User: The target is the bacillithiol system redox-active protein YtxJ from a Flavobacteriaceae bacterium: MGLFDIFSKNEASTYKWNFIESTEALSFVIEQSENKTVVLVKHSTRCGISASVLRKLEAKIAEIEYPDHLFCMIKVIENREVSNEVVSRFGVQHESPQLLVLKNKAVQRHGSHYDVLTIDF
The starting binder is a nanobody: QVQLAETGGGLVQPGGARTLSCAASESISSFHMMGWYRQAPGKPRELVAEIFSNDFKYYGDSLKGRFTISRDNAANTVNLQMNNLAPEDTALYYCNALLKVSGDYGEYWGQGTQVTVSS

A model of the two together, with the target as the first chain:
Amino acid sequence: MGLFDIFSKNEASTYKWNFIESTEALSFVIEQSENKTVVLVKHSTRCGISASVLRKLEAKIAEIEYPDHLFCMIKVIENREVSNEVVSRFGVQHESPQLLVLKNKAVQRHGSHYDVLTIDF
Amino acid sequence: QVQLAETGGGLVQPGGARTLSCAASESISSFHMMGWYRQAPGKPRELVAEIFSNDFKYYGDSLKGRFTISRDNAANTVNLQMNNLAPEDTALYYCNALLKVSGDYGEYWGQGTQVTVSS
């Protein structure tokens, strides 16, 4: 499905990135994981692989509705402290791109690089 | 080593349809991703379609919904159905695949099959 199809559903996004720019914001999102499934994505703005994977992930997210999910992004270059706190809190080795699925304040699953595109959430 | 073989190329009339098939030397269920790229003379190679092990499918922007990628486990092929072909679709079409080994990805390419849409 491309930009040319008048039946495309691209006028209203079914996803909205919540950018996590402080450790306080990260703590809030972890608390929200008791009520919603949190999809936490680490993205490098200086890495072509991260940009390519993110573009494809956004297309994947747009395929269906996720009413009980919270989509969050950490720009790992700009917000190194937040990225490091994720490692400290959950013990998951930092990689970029990386996706972590949080429920009940815990990581249910995670994957990095091309694995990001095959993780269910 | 992984080998990929494309079939189904040839000459086609504008508005016509064609199915390309990519056979693999290993079970297609073992690949993280299989896909199709194309390259017209003097142009960069561009993504056509990818199918991931979880059935997620991703298509290049220029295809306008005319192409469909699918997996045929019985034939051990990944297929590209191309509809409403136009001269701009004339290109060498390559199959590629990603196989994850020991935490790293290996990337493999076929030799390509030519599709020519007559003007």
Where do they meet?

Advisor: Mainly on two helical stretches of the target, R55 to E63 and Y114 to T118. The binder's CDR2 spans both, while CDR1 and CDR3 sit near target Y114. Numbering is sequential along each chain, with no antibody scheme. All structures and binding changes here are computed, and none is confirmed by measurement.

User: The first step mutates the binder from F to L at position 31 and N to G at position 54. Does it gain or lose affinity?

Advisor: It is predicted to lose heavily, with no reliable pose. In the starting design, CDR1's F31 makes no steady contact, while CDR2's N54 hydrogen-bonds to target L117's backbone and rests on T118. Neither mutation can be blamed separately. The start remains the baseline.

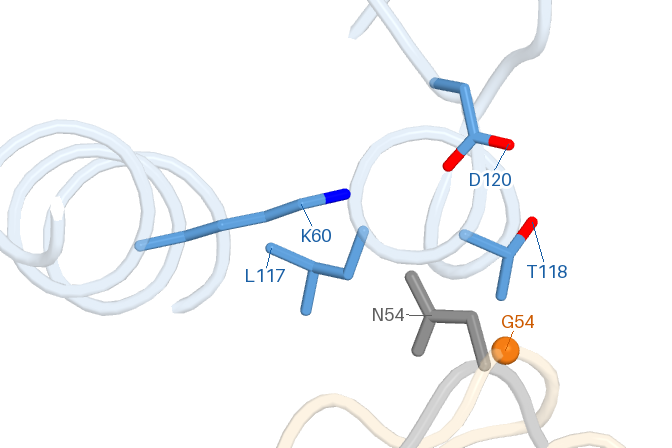
N to G at position 54 near target L117 and T118, with the old side chain gray, the new orange and target residues blue. Each close-up shows one of several predicted models, with close polar atoms joined by dashes; some don't hold up in repeat predictions, and the text doesn't count them.

User: I only have budget for improvements. Does F to W at position 52 with E to K at position 107 qualify?

Advisor: It qualifies; predicted binding goes up, making this the baseline. In CDR2, F52 lies against target L117 and T118, whereas W52 covers Y114 and L117, plausibly burying more nonpolar surface. CDR3's position 107, previously without steady contact, now grazes Y114. Binder H32 shifts its hydrogen bond from Y114's backbone to D115, and binder N54 adds one to T118's backbone. The mutations' separate shares are unknown.

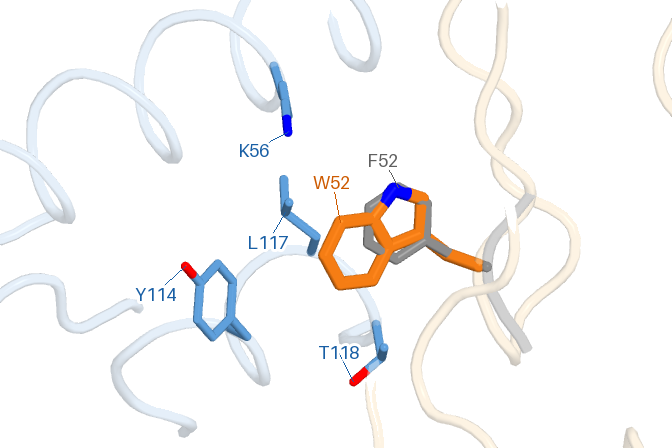
F to W at position 52, with target Y114, L117 and T118.

User: Say whether E to Q at position 50 hurts or helps.

Advisor: It hurts predicted binding badly. CDR2's E50 forms a salt bridge with target K56, and the variant finds no dependable pose. Glutamine is similar in size but neutral, so the charge probably matters. E50 stays.

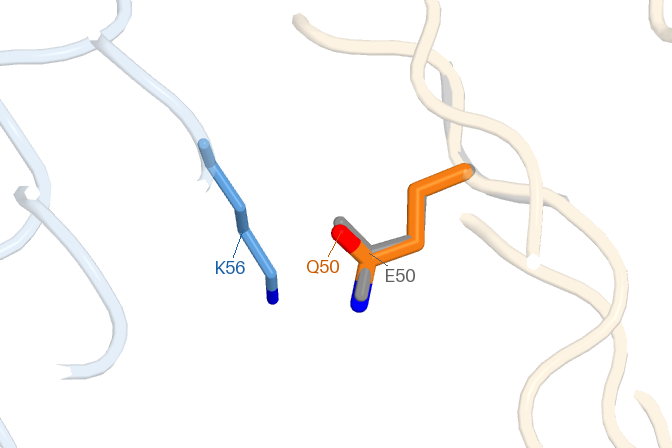
E to Q at position 50, overlaid on the earlier pose beside target K56.

User: Is the variant with H to V at position 32 predicted to be the better binder?

Advisor: Yes, predicted better, and it becomes the baseline. CDR1's H32 hydrogen-bonds to target D115, while V32 only brushes D115 and T118. That hydrogen bond seems dispensable, but the contacts don't explain the gain.

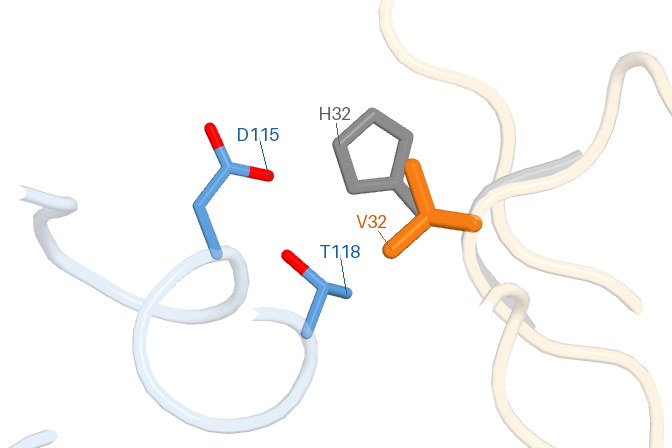
H to V at position 32, with target D115 and T118.

User: Does affinity rise or fall with E to D at position 50, Y to V at position 105 and K to E at position 107?

Advisor: Predicted affinity falls sharply, so none is kept. The binder docks differently: D50 pairs with target K36 instead of K56, V105 meets target S22, and E107 meets target F28. CDR3's Y105 had lain against target Y114 and hydrogen-bonded to D115. Shortening both the acid and this aromatic residue may undo the original fit.

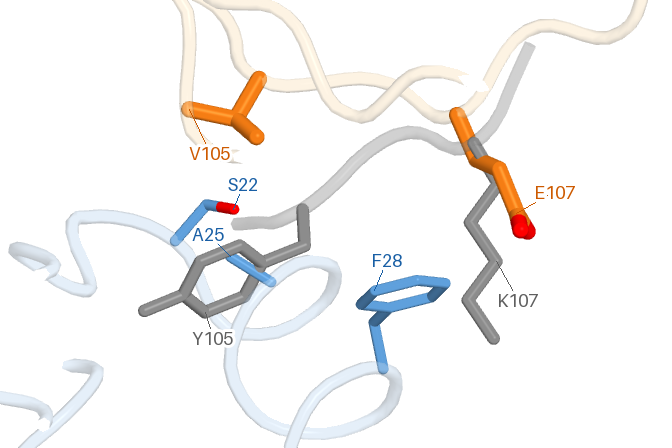
Y to V at position 105 and K to E at position 107, with the old binder overlaid on the new pose near target S22 and F28.

User: Does E to R at position 50 earn a place in my budget?

Advisor: It doesn't; predicted binding drops steeply, and no pose is convincing. Arginine would face target K56 with a like charge, probably turning the salt bridge into repulsion. E50 stays.

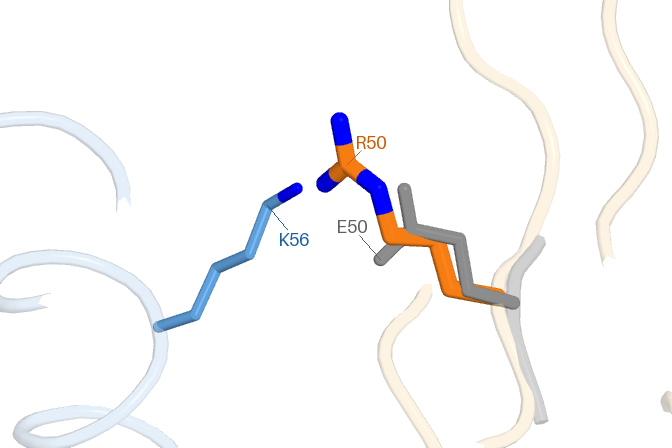
E to R at position 50, overlaid on the earlier pose beside target K56.

User: Do S to R at position 53, N to G at position 54 and L to I at position 98 together help or hurt?

Advisor: They help predicted binding and form the new baseline. In CDR2, R53 settles against target T118, which serine only skimmed. G54 gives up asparagine's hydrogen bonds to target L117, T118 and D120, so those appear expendable here. CDR3's I98 keeps leucine's contact with target Y114. Binder V32 now packs against Y114 too, K107 hydrogen-bonds to it, and Y105 presses against target D115. A snugger fit around Y114 may explain the gain, though no single mutation can be credited.

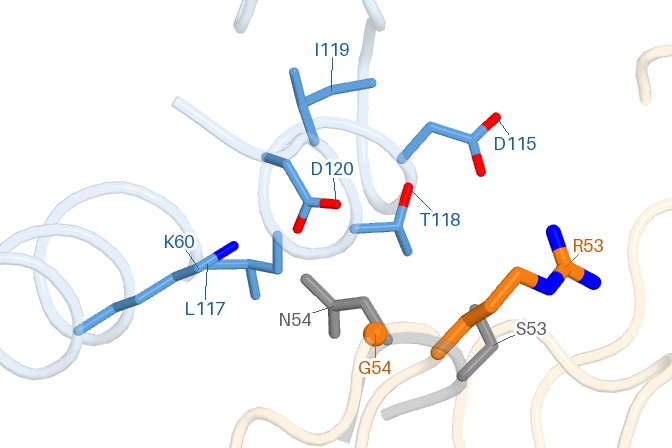
S to R at position 53 and N to G at position 54, near target L117, T118 and D120.

User: Is the binder predicted to be better with Y to G at position 105?

Advisor: No, predicted far worse, so Y105 stays. The tyrosine lies along target H113, Y114 and D115, hydrogen-bonding to D115 and S112's backbone. Glycine holds none of this. Binder K100 also loses its salt bridge to D115, and K107 its packing on Y114. Binder V101 picks up contacts with Y114 and D115, apparently too little to compensate.

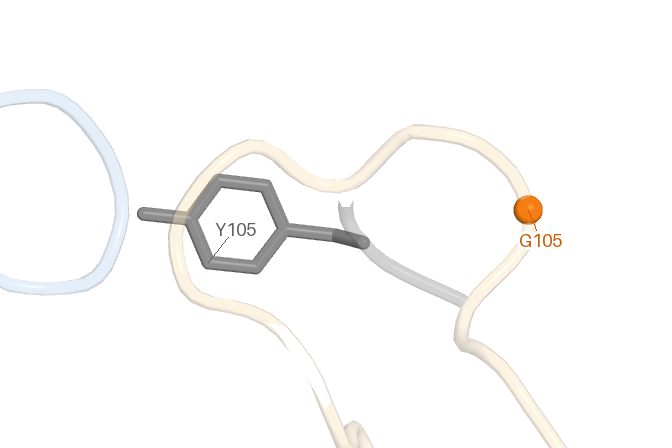
Y to G at position 105, with the old binder overlaid on the new pose.

User: Is affinity gained or lost with R to Q at position 53, Y to F at position 58 and K to R at position 107?

Advisor: Predicted affinity is lost, and the baseline stands. Q53 still touches target T118, and CDR2's F58 sits against target K56 and A59 as tyrosine does. R107, however, only grazes target Y114, without lysine's hydrogen bond. That is the clearest change, though the other mutations may contribute.

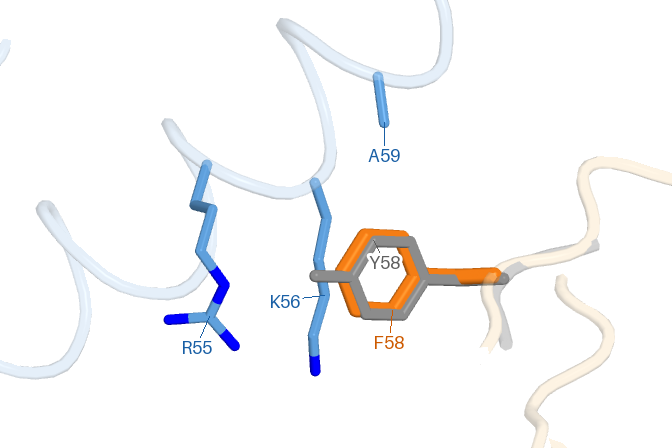
Y to F at position 58, with target R55, K56 and A59.

User: Does K to R at position 57 with S to R at position 102 qualify for the budget?

Advisor: It doesn't; predicted binding is flat, so neither is kept. At CDR2's position 57, both basic residues just skim target E63. CDR3's position 102 makes no steady contact either way, so the added charge seems to lack a partner.

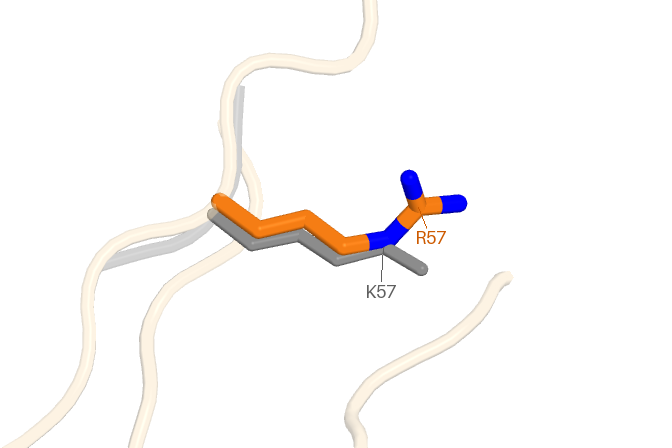
K to R at position 57.

User: Does M to V at position 34 hurt or help?

Advisor: Neither; predicted binding is about the same. This CDR1 position has no lasting target contact with either residue. M34 stays.

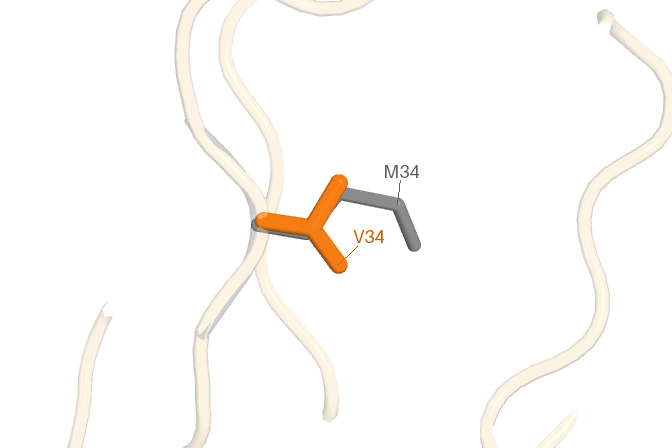
M to V at position 34.

User: Do R to T at position 53, I to Y at position 98 and Y to L at position 105 make a better predicted binder?

Advisor: No, predicted much worse, without a credible pose, so the baseline holds. Leucine cannot make Y105's side-chain hydrogen bonds, a bulky Y98 may crowd target Y114, and threonine lacks R53's reach over target T118. Any of these could contribute.

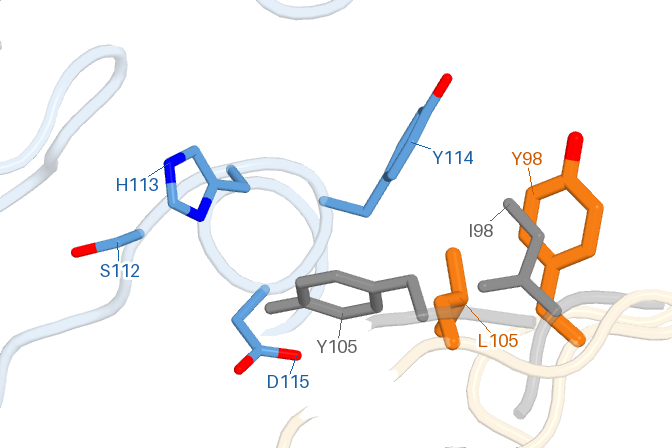
Y to L at position 105 and I to Y at position 98, beside target S112, H113, Y114 and D115.

User: Does R to T at position 53 with K to F at position 57 gain or lose affinity?

Advisor: It is predicted to lose a great deal and is dropped. T53 still rests on target T118, and F57 grazes target E63 as lysine does, so the contacts don't account for it. Both mutations remove a positive charge near acidic target residues, which might matter.

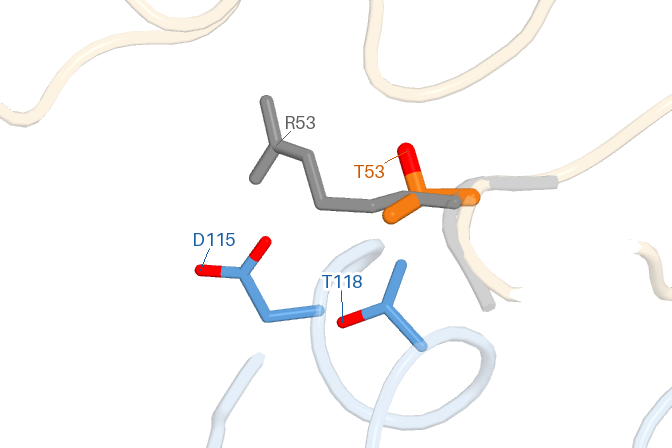
R to T at position 53, with target D115 and T118.

User: Should my budget cover V to I at position 101?

Advisor: No; predicted binding is level, and V101 stays. Neither residue at this CDR3 position steadily touches the target. Binder F56 adds contact with target A59, without evident benefit.

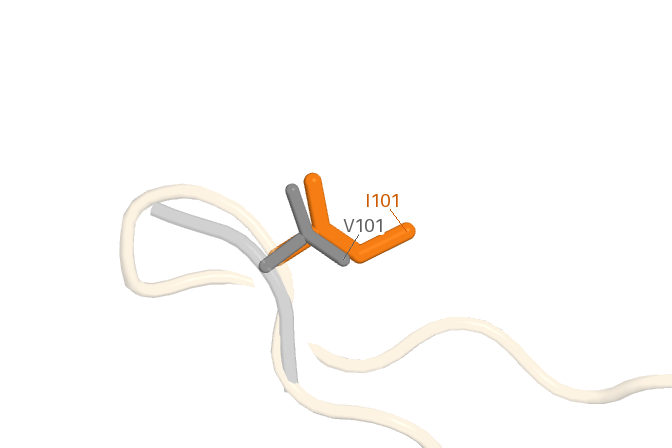
V to I at position 101.

User: Say whether K to R at position 57 alone helps or hurts.

Advisor: Neither, in the prediction. Arginine keeps the charge and the glancing contact with target E63, so the two seem interchangeable. K57 stays.

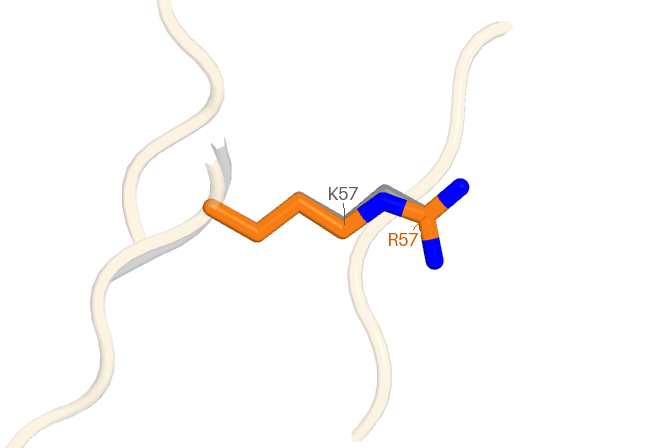
K to R at position 57.

User: Is the variant with R to P at position 53 and K to D at position 107 the better predicted binder?

Advisor: No, predicted far worse, so the baseline stays. P53 still meets target T118, but D107 loses lysine's hold on Y114. Binder V32 no longer packs on Y114, nor Y105 on target D115, although F56 gains target A59. Proline may strain CDR2, and aspartate may be repelled by D115; their effects can't be separated.

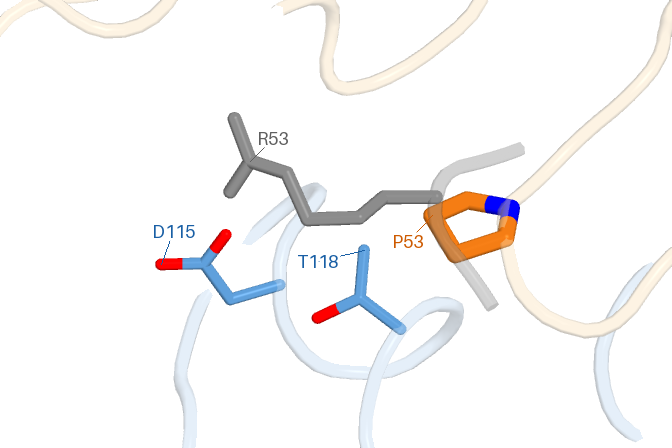
R to P at position 53, with target D115 and T118.

User: Does L to H at position 99 gain or lose affinity?

Advisor: Neither; predicted affinity is conserved. This CDR3 position stays out of steady contact with either side chain. L99 is kept.

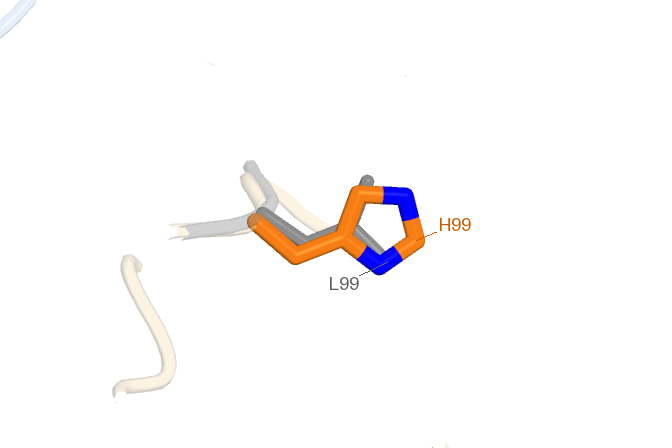
L to H at position 99.

User: Which design is best overall, and what does this target want?

Advisor: The design from step seven, predicted to bind far better than the start and with a confidently modelled interface: QVQLAETGGGLVQPGGARTLSCAASESISSFVMMGWYRQAPGKPRELVAEIWRGDFKYYGDSLKGRFTISRDNAANTVNLQMNNLAPEDTALYYCNAILKVSGDYGKYWGQGTQVTVSS

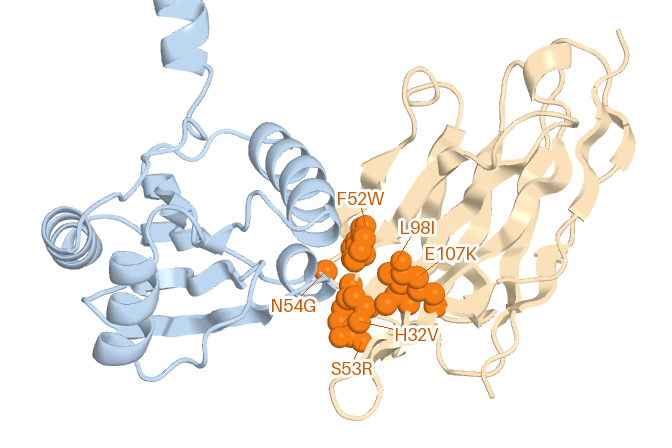
The final complex, with the target pale blue, the binder pale orange and side chains differing from the start as orange spheres.

It carries V32, W52, R53, G54, I98 and K107.

The predictions favor surrounding target Y114 with the binder's nonpolar V32, W52 and I98, plus a hydrogen bond from K107. They favor tyrosine at binder position 105, lying along target S112 to D115, and glutamate at position 50 facing target K56. Binder K100 pairs with D115, R53 covers T118, and the aromatic F56 and Y58 lie on the helix bearing K56. Support for W52, R53, G54, I98 and K107 comes only from combined mutations, and K100 and F56 are never varied.

The predictions argue against neutralizing or reversing E50's charge and against stripping away Y105's ring. Combinations that replace R53 or K107 also fare worse. The mutations at binder positions 34, 99, 101 and 102, which lack steady target contact, bring no predicted gain.